Substitutions in a minibinder against an HD domain-containing protein

The target is an HD domain-containing protein from Bacillota.

Target sequence: MDQLKNTNTLFHTNDYQNYLKKIETCEVNRPFCRHDIDHFLSVARIASIKTMEAGLNFSRDLIYTTALLHDIGRFVQYQDKTPHEIASHQLAIPLLKTLDYTDDQNNLILEAILNHRNPKAKGFSQIVYQSDKLSRACFCCPVETECDWSREKKNLTIVY

Starting binder sequence: SFEELVAESRRNIAERYRRNPSRRGSSERILARFAEKVRRMTPEEQRRQFAALEVYLDEHLPPD

Computed backbone of the complex, before any changes:
């Protein structure tokens, strides 16, 4: 069957598309790496590889839905300074109600969104955190030298 | 006032790096290029853009 049924349902939801457009508009003059569908899919793909490497059973649909939601609250942060992981968590709740996940799966997704910037995250949330960190191609970023991320945080070689 | 927004951003950068002034060069270069891109926008949009710039700088040029 469709391995990404919930992810595709989410992506084609009018509210989700509106949130993506709001982020794009806010970031039109952003000098650093942007938050767009290519970023979200990079996180999803890396998280899927890491899940397989660890022998874990998180479905691709669950992983991709989480990745597509994890930064969706970025435009709220630009408007009123709400941390984007909190805003993304808040926006994800009604979006998840239109999808086919169990309560346990919804809680797993929401926890990962809320903790996607937490270096001490465990389990599924840890995979999402690590994959988000690994998703940026700093090795070909045109503003890499102006970015003050630590050498450990930057991805200066290809690893996924 | 566009000039006031630029001056405010420059003051914020100076304060962010008060203890480490040698580290503010990247922020100042980014501000200069950013200001050029938003110069001809409406005053309302300029205010929104400069508010967003503060978020970008905090994320990529943290003041430690």
């Amino acid at each position: 069957m469709d391995q990404l049924k919930n992810t595709n349902t989410l992506f084609h939801t009018n509210d989700y598309q509106n949130y993506l457009k709001k982020i794009e508009t806010c970031e039109v003059n952003r000098p650093f790496c942007r938050h767009d569908i290519d970023h979200f899919l990079s996180v999803a793909r890396i998280a899927s590889i890491k899940t397989m490497e660890a022998g874990l059973n998180f479905s691709r649909d669950l992983i991709y839905t989480t990745a597509l939601l994890h930064d969706i609250g970025r435009f709220v942060q630009y408007q009123d300074k709400t941390p984007h992981e909190i805003a993304s968590h808040q926006l994800a709740i009604p979006l998840l109600k239109t999808l086919d996940y169990t309560d346990d799966q919804n809680n797993l997704i929401l926890e990962a969104i809320l903790n996607h910037r937490n270096p001490k995250a465990k389990g599924f949330s840890q995979i999402v955190y690590q994959s988000d960190k690994l998703s940026r191609a700093c090795f070909c970023c045109p503003v890499e030298t102006e970015c003050d991320w630590s050498r450990e945080k930057k991805n200066l070689t290809i690893v996924y | 006032s566009f000039e006031e927004l630029v001056a405010e951003s420059r003051r914020n950068i100076a304060e962010r790096y008060r203890r480490n002034p040698s580290r503010r060069g990247s922020s100042e270069r980014i501000l200069a290029r950013f200001a050029e891109k938003v110069r001809r926008m409406t005053p309302e949009e300029q205010r929104r853009q400069f508010a967003a710039l503060e978020v970008y700088l905090d994320e990529h040029l943290p003041p430690d």

Every structure and binding effect described here is a computed prediction, not a measurement.

Round one is His60Tyr, and the call on predicted binding is worse. His60, in the binder's third helix, hydrogen-bonds to target Arg30, rests against target Phe32, Cys147 and Trp149, and makes a backbone-to-backbone hydrogen bond with target Asp148. With tyrosine the binder cannot be placed reliably, so there are no new contacts to read. Perhaps the larger ring does not fit this enclosed spot. The starting design remains the running best.

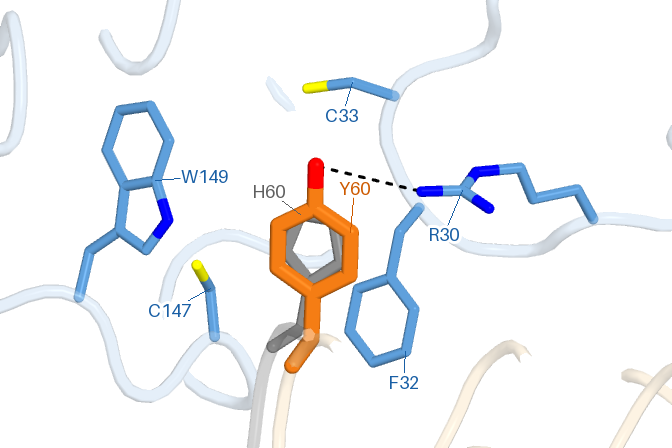
His60Tyr near target Arg30, Phe32, Cys147 and Trp149, with the old side chain gray, the new one orange and target residues blue. These views use one predicted model apiece and draw its polar contacts as dashes; the description keeps to bonds found in a majority of the models.

In round two, Glu54Gln together with Tyr56Thr is predicted to improve binding. Both lie in the third helix, where position 54 makes no steady target contact before or after. Tyr56 hydrogen-bonds to the backbone of target Cys26 and lies against target Arg30, Pro31, Phe32 and Tyr78. Threonine gives up Cys26 and Tyr78, keeps the loop contacts and adds a hydrogen bond to Arg30. Elsewhere, binder Tyr17 gains a hydrogen bond to target Asp148 and binder Leu53 meets target Pro31, while binder Leu61 leaves target Phe32 and Asp148. The smaller side chain may let the helix settle against the loop, but neither substitution is tested alone. Both are carried forward.

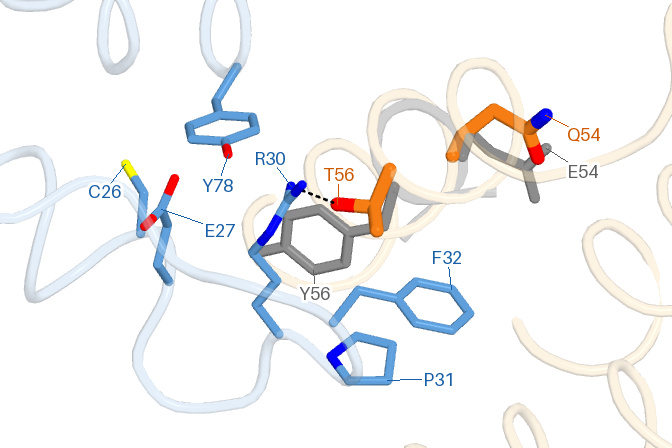
Tyr56Thr and Glu54Gln, with target Cys26, Arg30, Pro31, Phe32 and Tyr78.

Round three's Arg33Val is expected to leave the binder holding the target less tightly. Arg33 reaches from the binder's second helix to form a salt bridge with target Glu146. Valine, short and uncharged, finds no lasting contact, so the missing charge pair is the likely cost. Arginine stays.

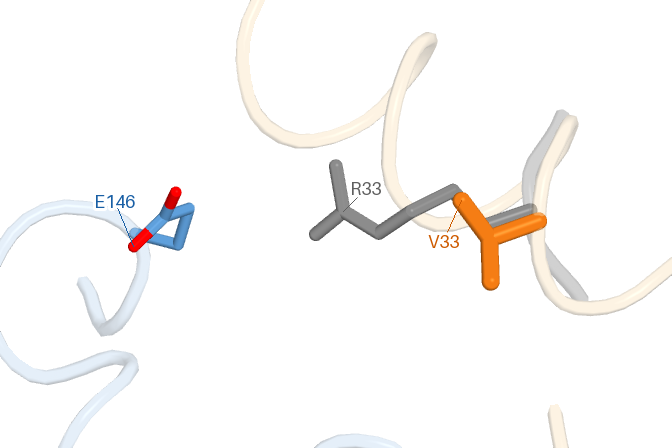
Arg33Val beside target Glu146.

Introduce Arg29Lys in round four and what you get is no real shift in predicted binding. In the running best this second-helix arginine only grazes target Glu146, and lysine does the same. Exchanging positive side chains at such a marginal contact seems to matter little, and the substitution is not kept.

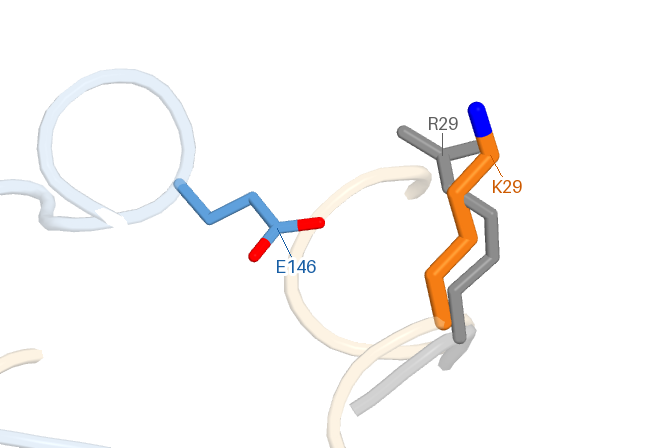
Arg29Lys beside target Glu146.

Round five combines Thr56Gln and Glu59Leu, and the variant's modelled grip is far looser than before. Binder Thr56 fits against the target loop from Arg30 to Phe32, while Glu59, a turn further along, forms salt bridges with target Arg30 and Arg74 and a backbone hydrogen bond with target Trp149. The variant has no dependable placement. Leucine cannot pair with those arginines, and glutamine may crowd the loop, but the blame cannot be divided. Both are dropped.

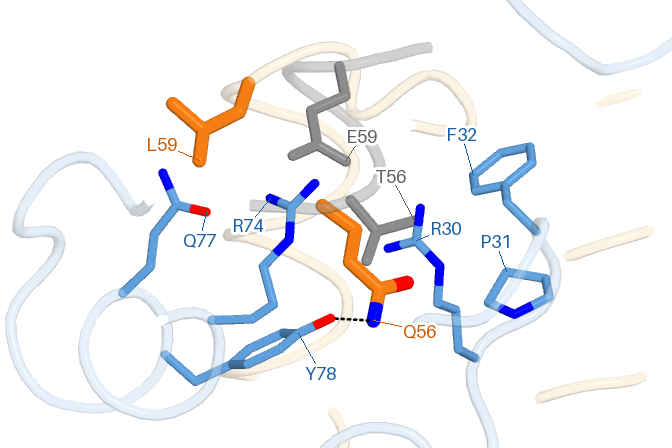
Thr56Gln and Glu59Leu, with target Arg30, Pro31, Phe32 and Arg74.

For Val55Pro, in round six, the computed call is far worse. Binder Val55 sits against Gln77, Tyr78 and Lys81 of the target, and with proline the binding arrangement becomes uncertain. Proline lacks the amide hydrogen that a helix needs for its backbone bonding, so it plausibly distorts the third helix, which carries much of the interface. Valine is retained.

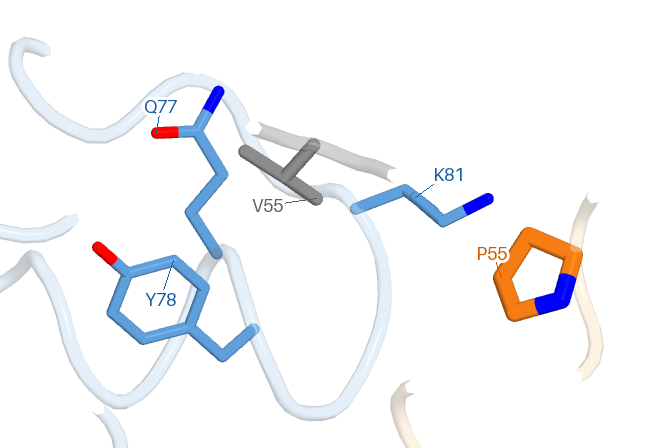
Val55Pro laid onto the earlier design's pose, with target Gln77, Tyr78 and Lys81.

In round seven, Ile30Asn with Val55Ile is predicted to impair binding severely. Ile30, on the binder's second helix, nestles against target Pro31, Phe32 and Glu146, while binder Val55 faces target Gln77, Tyr78 and Lys81. No trustworthy complex emerges for the variant. A polar amide should suit the proline and phenylalanine rings poorly, although extra bulk at position 55 could also contribute. Neither substitution goes forward.

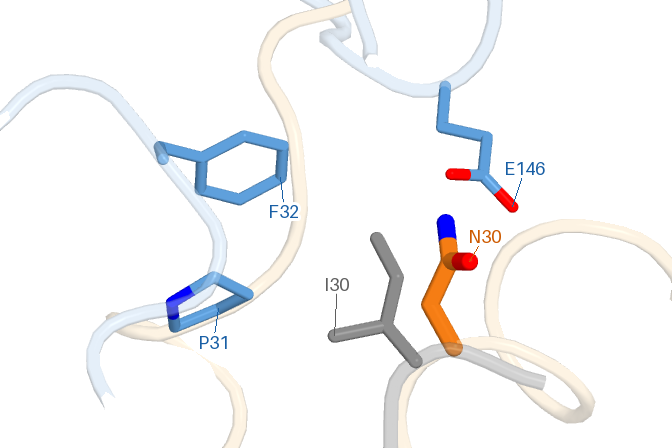
Ile30Asn laid onto the earlier design's pose, with target Pro31, Phe32 and Glu146.

Leu53Phe, in round eight, is expected to leave the binder attached about as tightly as before. This third-helix leucine leans on target Pro31, and so does phenylalanine. Either apparently supplies enough nonpolar surface, and the ring finds no additional partner. The running best keeps leucine.

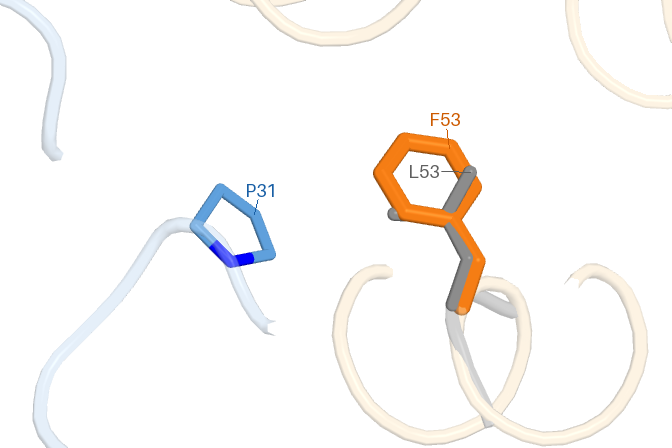
Leu53Phe beside target Pro31.

Introduce His60Gln in round nine and you get a steep decline in predicted binding. In the running best, the histidine lies against target Phe32 and Trp149, whereas the glutamine variant cannot be positioned with any assurance. Glutamine can hydrogen-bond but has no ring to offer these aromatic neighbours, which suggests that polarity alone is insufficient here. Histidine stays.

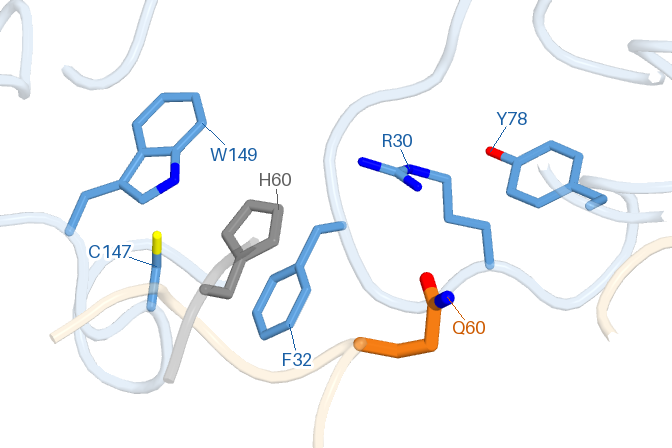
His60Gln laid onto the earlier design's pose, with target Arg30, Phe32, Cys147 and Trp149.

In round ten, the Arg23Lys variant's predicted grip is tighter than before. Arg23, in the binder's second helix, forms a salt bridge with target Asp148. Lysine preserves the bridge and also lies snugly against that aspartate. Binder Leu61 regains target Phe32, while binder Tyr17 loses its hydrogen bond to Asp148 and binder Ser26 eases away from target Glu146. The shorter cation may fit this gap better, though the surrounding shifts could matter too. This becomes the running best.

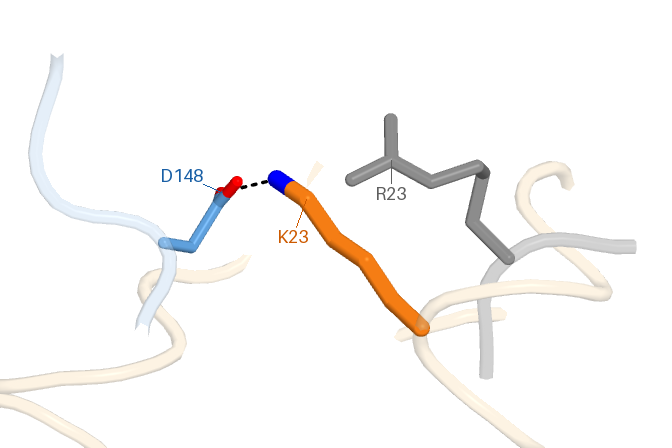
Arg23Lys beside target Asp148.

Round eleven brings His60Leu, and the modelled call is worse. Here the histidine hydrogen-bonds to target Arg30, contacts target Phe32, Cys147 and Trp149, and pairs its backbone with that of target Asp148. With leucine the binder sits differently, and the new side chain merely brushes target Asn29, Pro31 and Phe32. Since aromatic, polar and aliphatic replacements all lose ground, the site seems to favor histidine's combination of a compact ring and hydrogen bonding. Leucine is discarded.

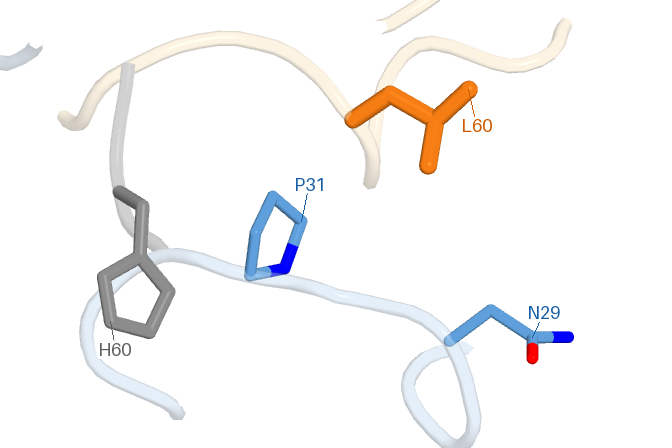
His60Leu with the old binder laid onto the new pose, near target Asn29 and Pro31.

Phe34Met, in round twelve, is predicted to weaken binding a great deal. The second-helix phenylalanine presses against target Asn29, which methionine only skims. Binder Val38 also loses Asn29, and binder Lys23 loses its hold on target Asp148, although binder Tyr17 and Ser26 recover their contacts with target Asp148 and Glu146, respectively. A rigid, flat ring may support this part of the loop better than a flexible chain. Phenylalanine remains.

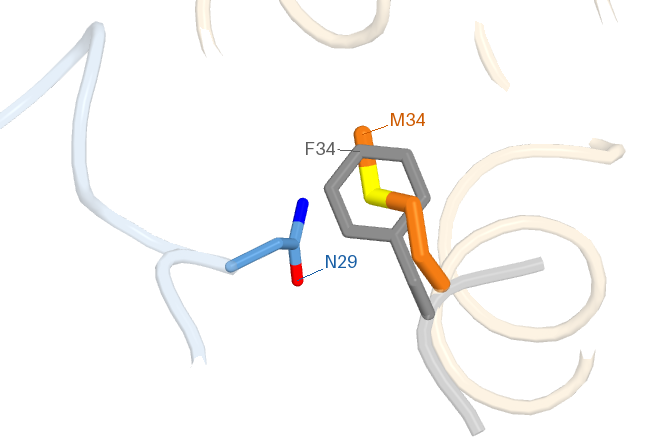
Phe34Met beside target Asn29.

Round thirteen's Ile30Phe is expected to leave the binder less tightly bound. Isoleucine touches target Pro31, Phe32 and Glu146, and phenylalanine keeps Pro31 and Phe32 but loses Glu146. Both side chains are hydrophobic, so shape is the likelier explanation, with the compact, branched one fitting better. The running best is unchanged.

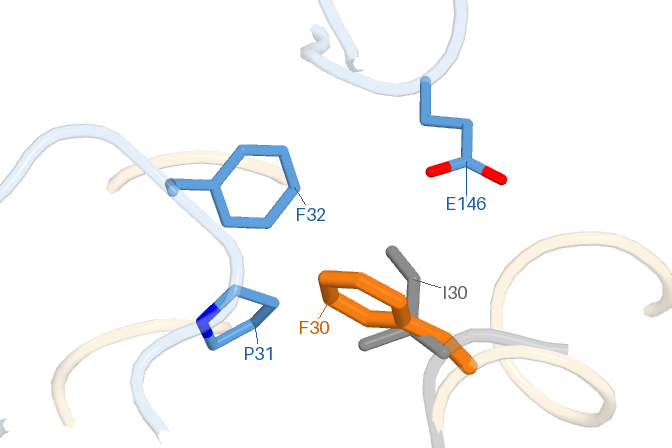
Ile30Phe with target Pro31, Phe32 and Glu146.

Introduce Ala52Ile in round fourteen and expected binding stays about where it is. On the third helix, alanine contacts target Tyr78, and isoleucine reaches target Cys26 as well. Binder Tyr17 engages target Asp148 as binder Lys23 lets go of it, binder Ser26 gains target Glu146, and binder Val38 loses target Asn29. The gains and losses may cancel. The same losses accompany Phe34Met, which hints that the missing ring itself matters in that variant. Alanine is kept.

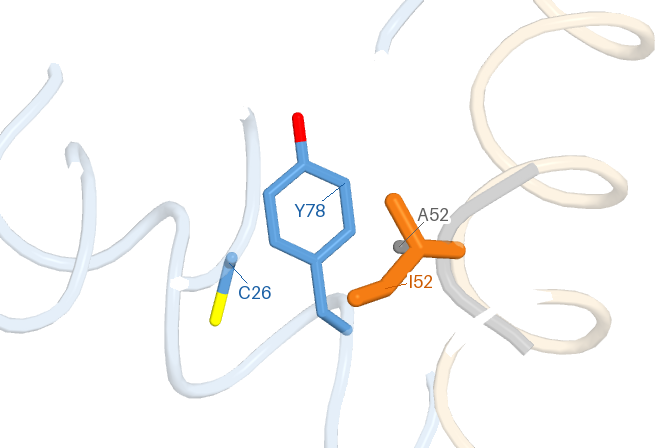
Ala52Ile with target Cys26 and Tyr78.

In round fifteen, the Arg33Leu variant's computed grip is much looser than before. Like valine, leucine forfeits the salt bridge to target Glu146 and makes no steady contact in its place. Binder Lys23 also parts from target Asp148, and binder Gln49 loses its hydrogen bond to the backbone of target Thr25, while binder Ser26 gains contact with Glu146. Both nonpolar replacements point to a need for a long, positive side chain, and arginine stays.

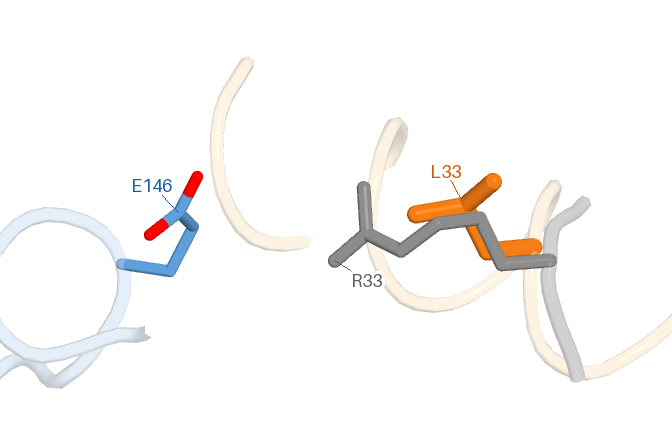
Arg33Leu beside target Glu146.

Round sixteen is Ser26Val, and the call on predicted binding is better. This second-helix serine hardly reaches target Glu146, whereas valine sits firmly against it. A glutamate has a nonpolar stem below its charged tip, and valine may cover that stem while leaving the tip available to binder Arg33. The substitution is carried forward.

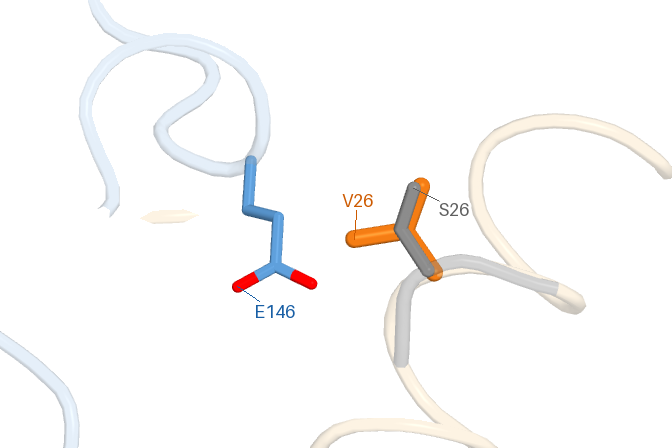
Ser26Val beside target Glu146.

The best design overall carries Arg23Lys, Ser26Val, Glu54Gln and Tyr56Thr. It is predicted to bind far better than the starting design, and its interface is modelled with confidence.

Final binder sequence: SFEELVAESRRNIAERYRRNPSKRGVSERILARFAEKVRRMTPEEQRRQFAALQVTLDEHLPPD

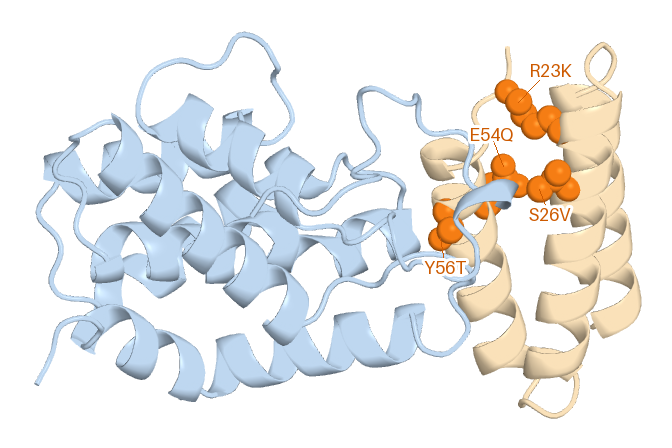
The whole final complex, with the target pale blue, the binder pale orange and the side chains that differ from the start as orange spheres.

The predictions favor a binder whose second and third helices fit closely around the target loop from Asn29 to Phe32 and match the charges nearby. On the second helix, that means lysine at 23 for target Asp148, arginine at 33 and valine at 26 for target Glu146, isoleucine at 30 against target Pro31 and Phe32, and phenylalanine at 34 against target Asn29. On the third helix, they favor histidine at 60 beside target Phe32 and Trp149. Threonine at 56 by target Arg30, and glutamate at 59 by target Arg30 and Arg74, also appear suitable, though that evidence comes from paired substitutions. Valine at 55 supplies nonpolar contact around target Tyr78, while binder positions 29, 52 and 53 tolerate the replacements tried.

The predictions argue against removing the binder's positive charge at 33, putting proline at 55, enlarging position 30 to an aromatic ring, exchanging the ring at 34 for a flexible chain, or replacing the histidine at 60.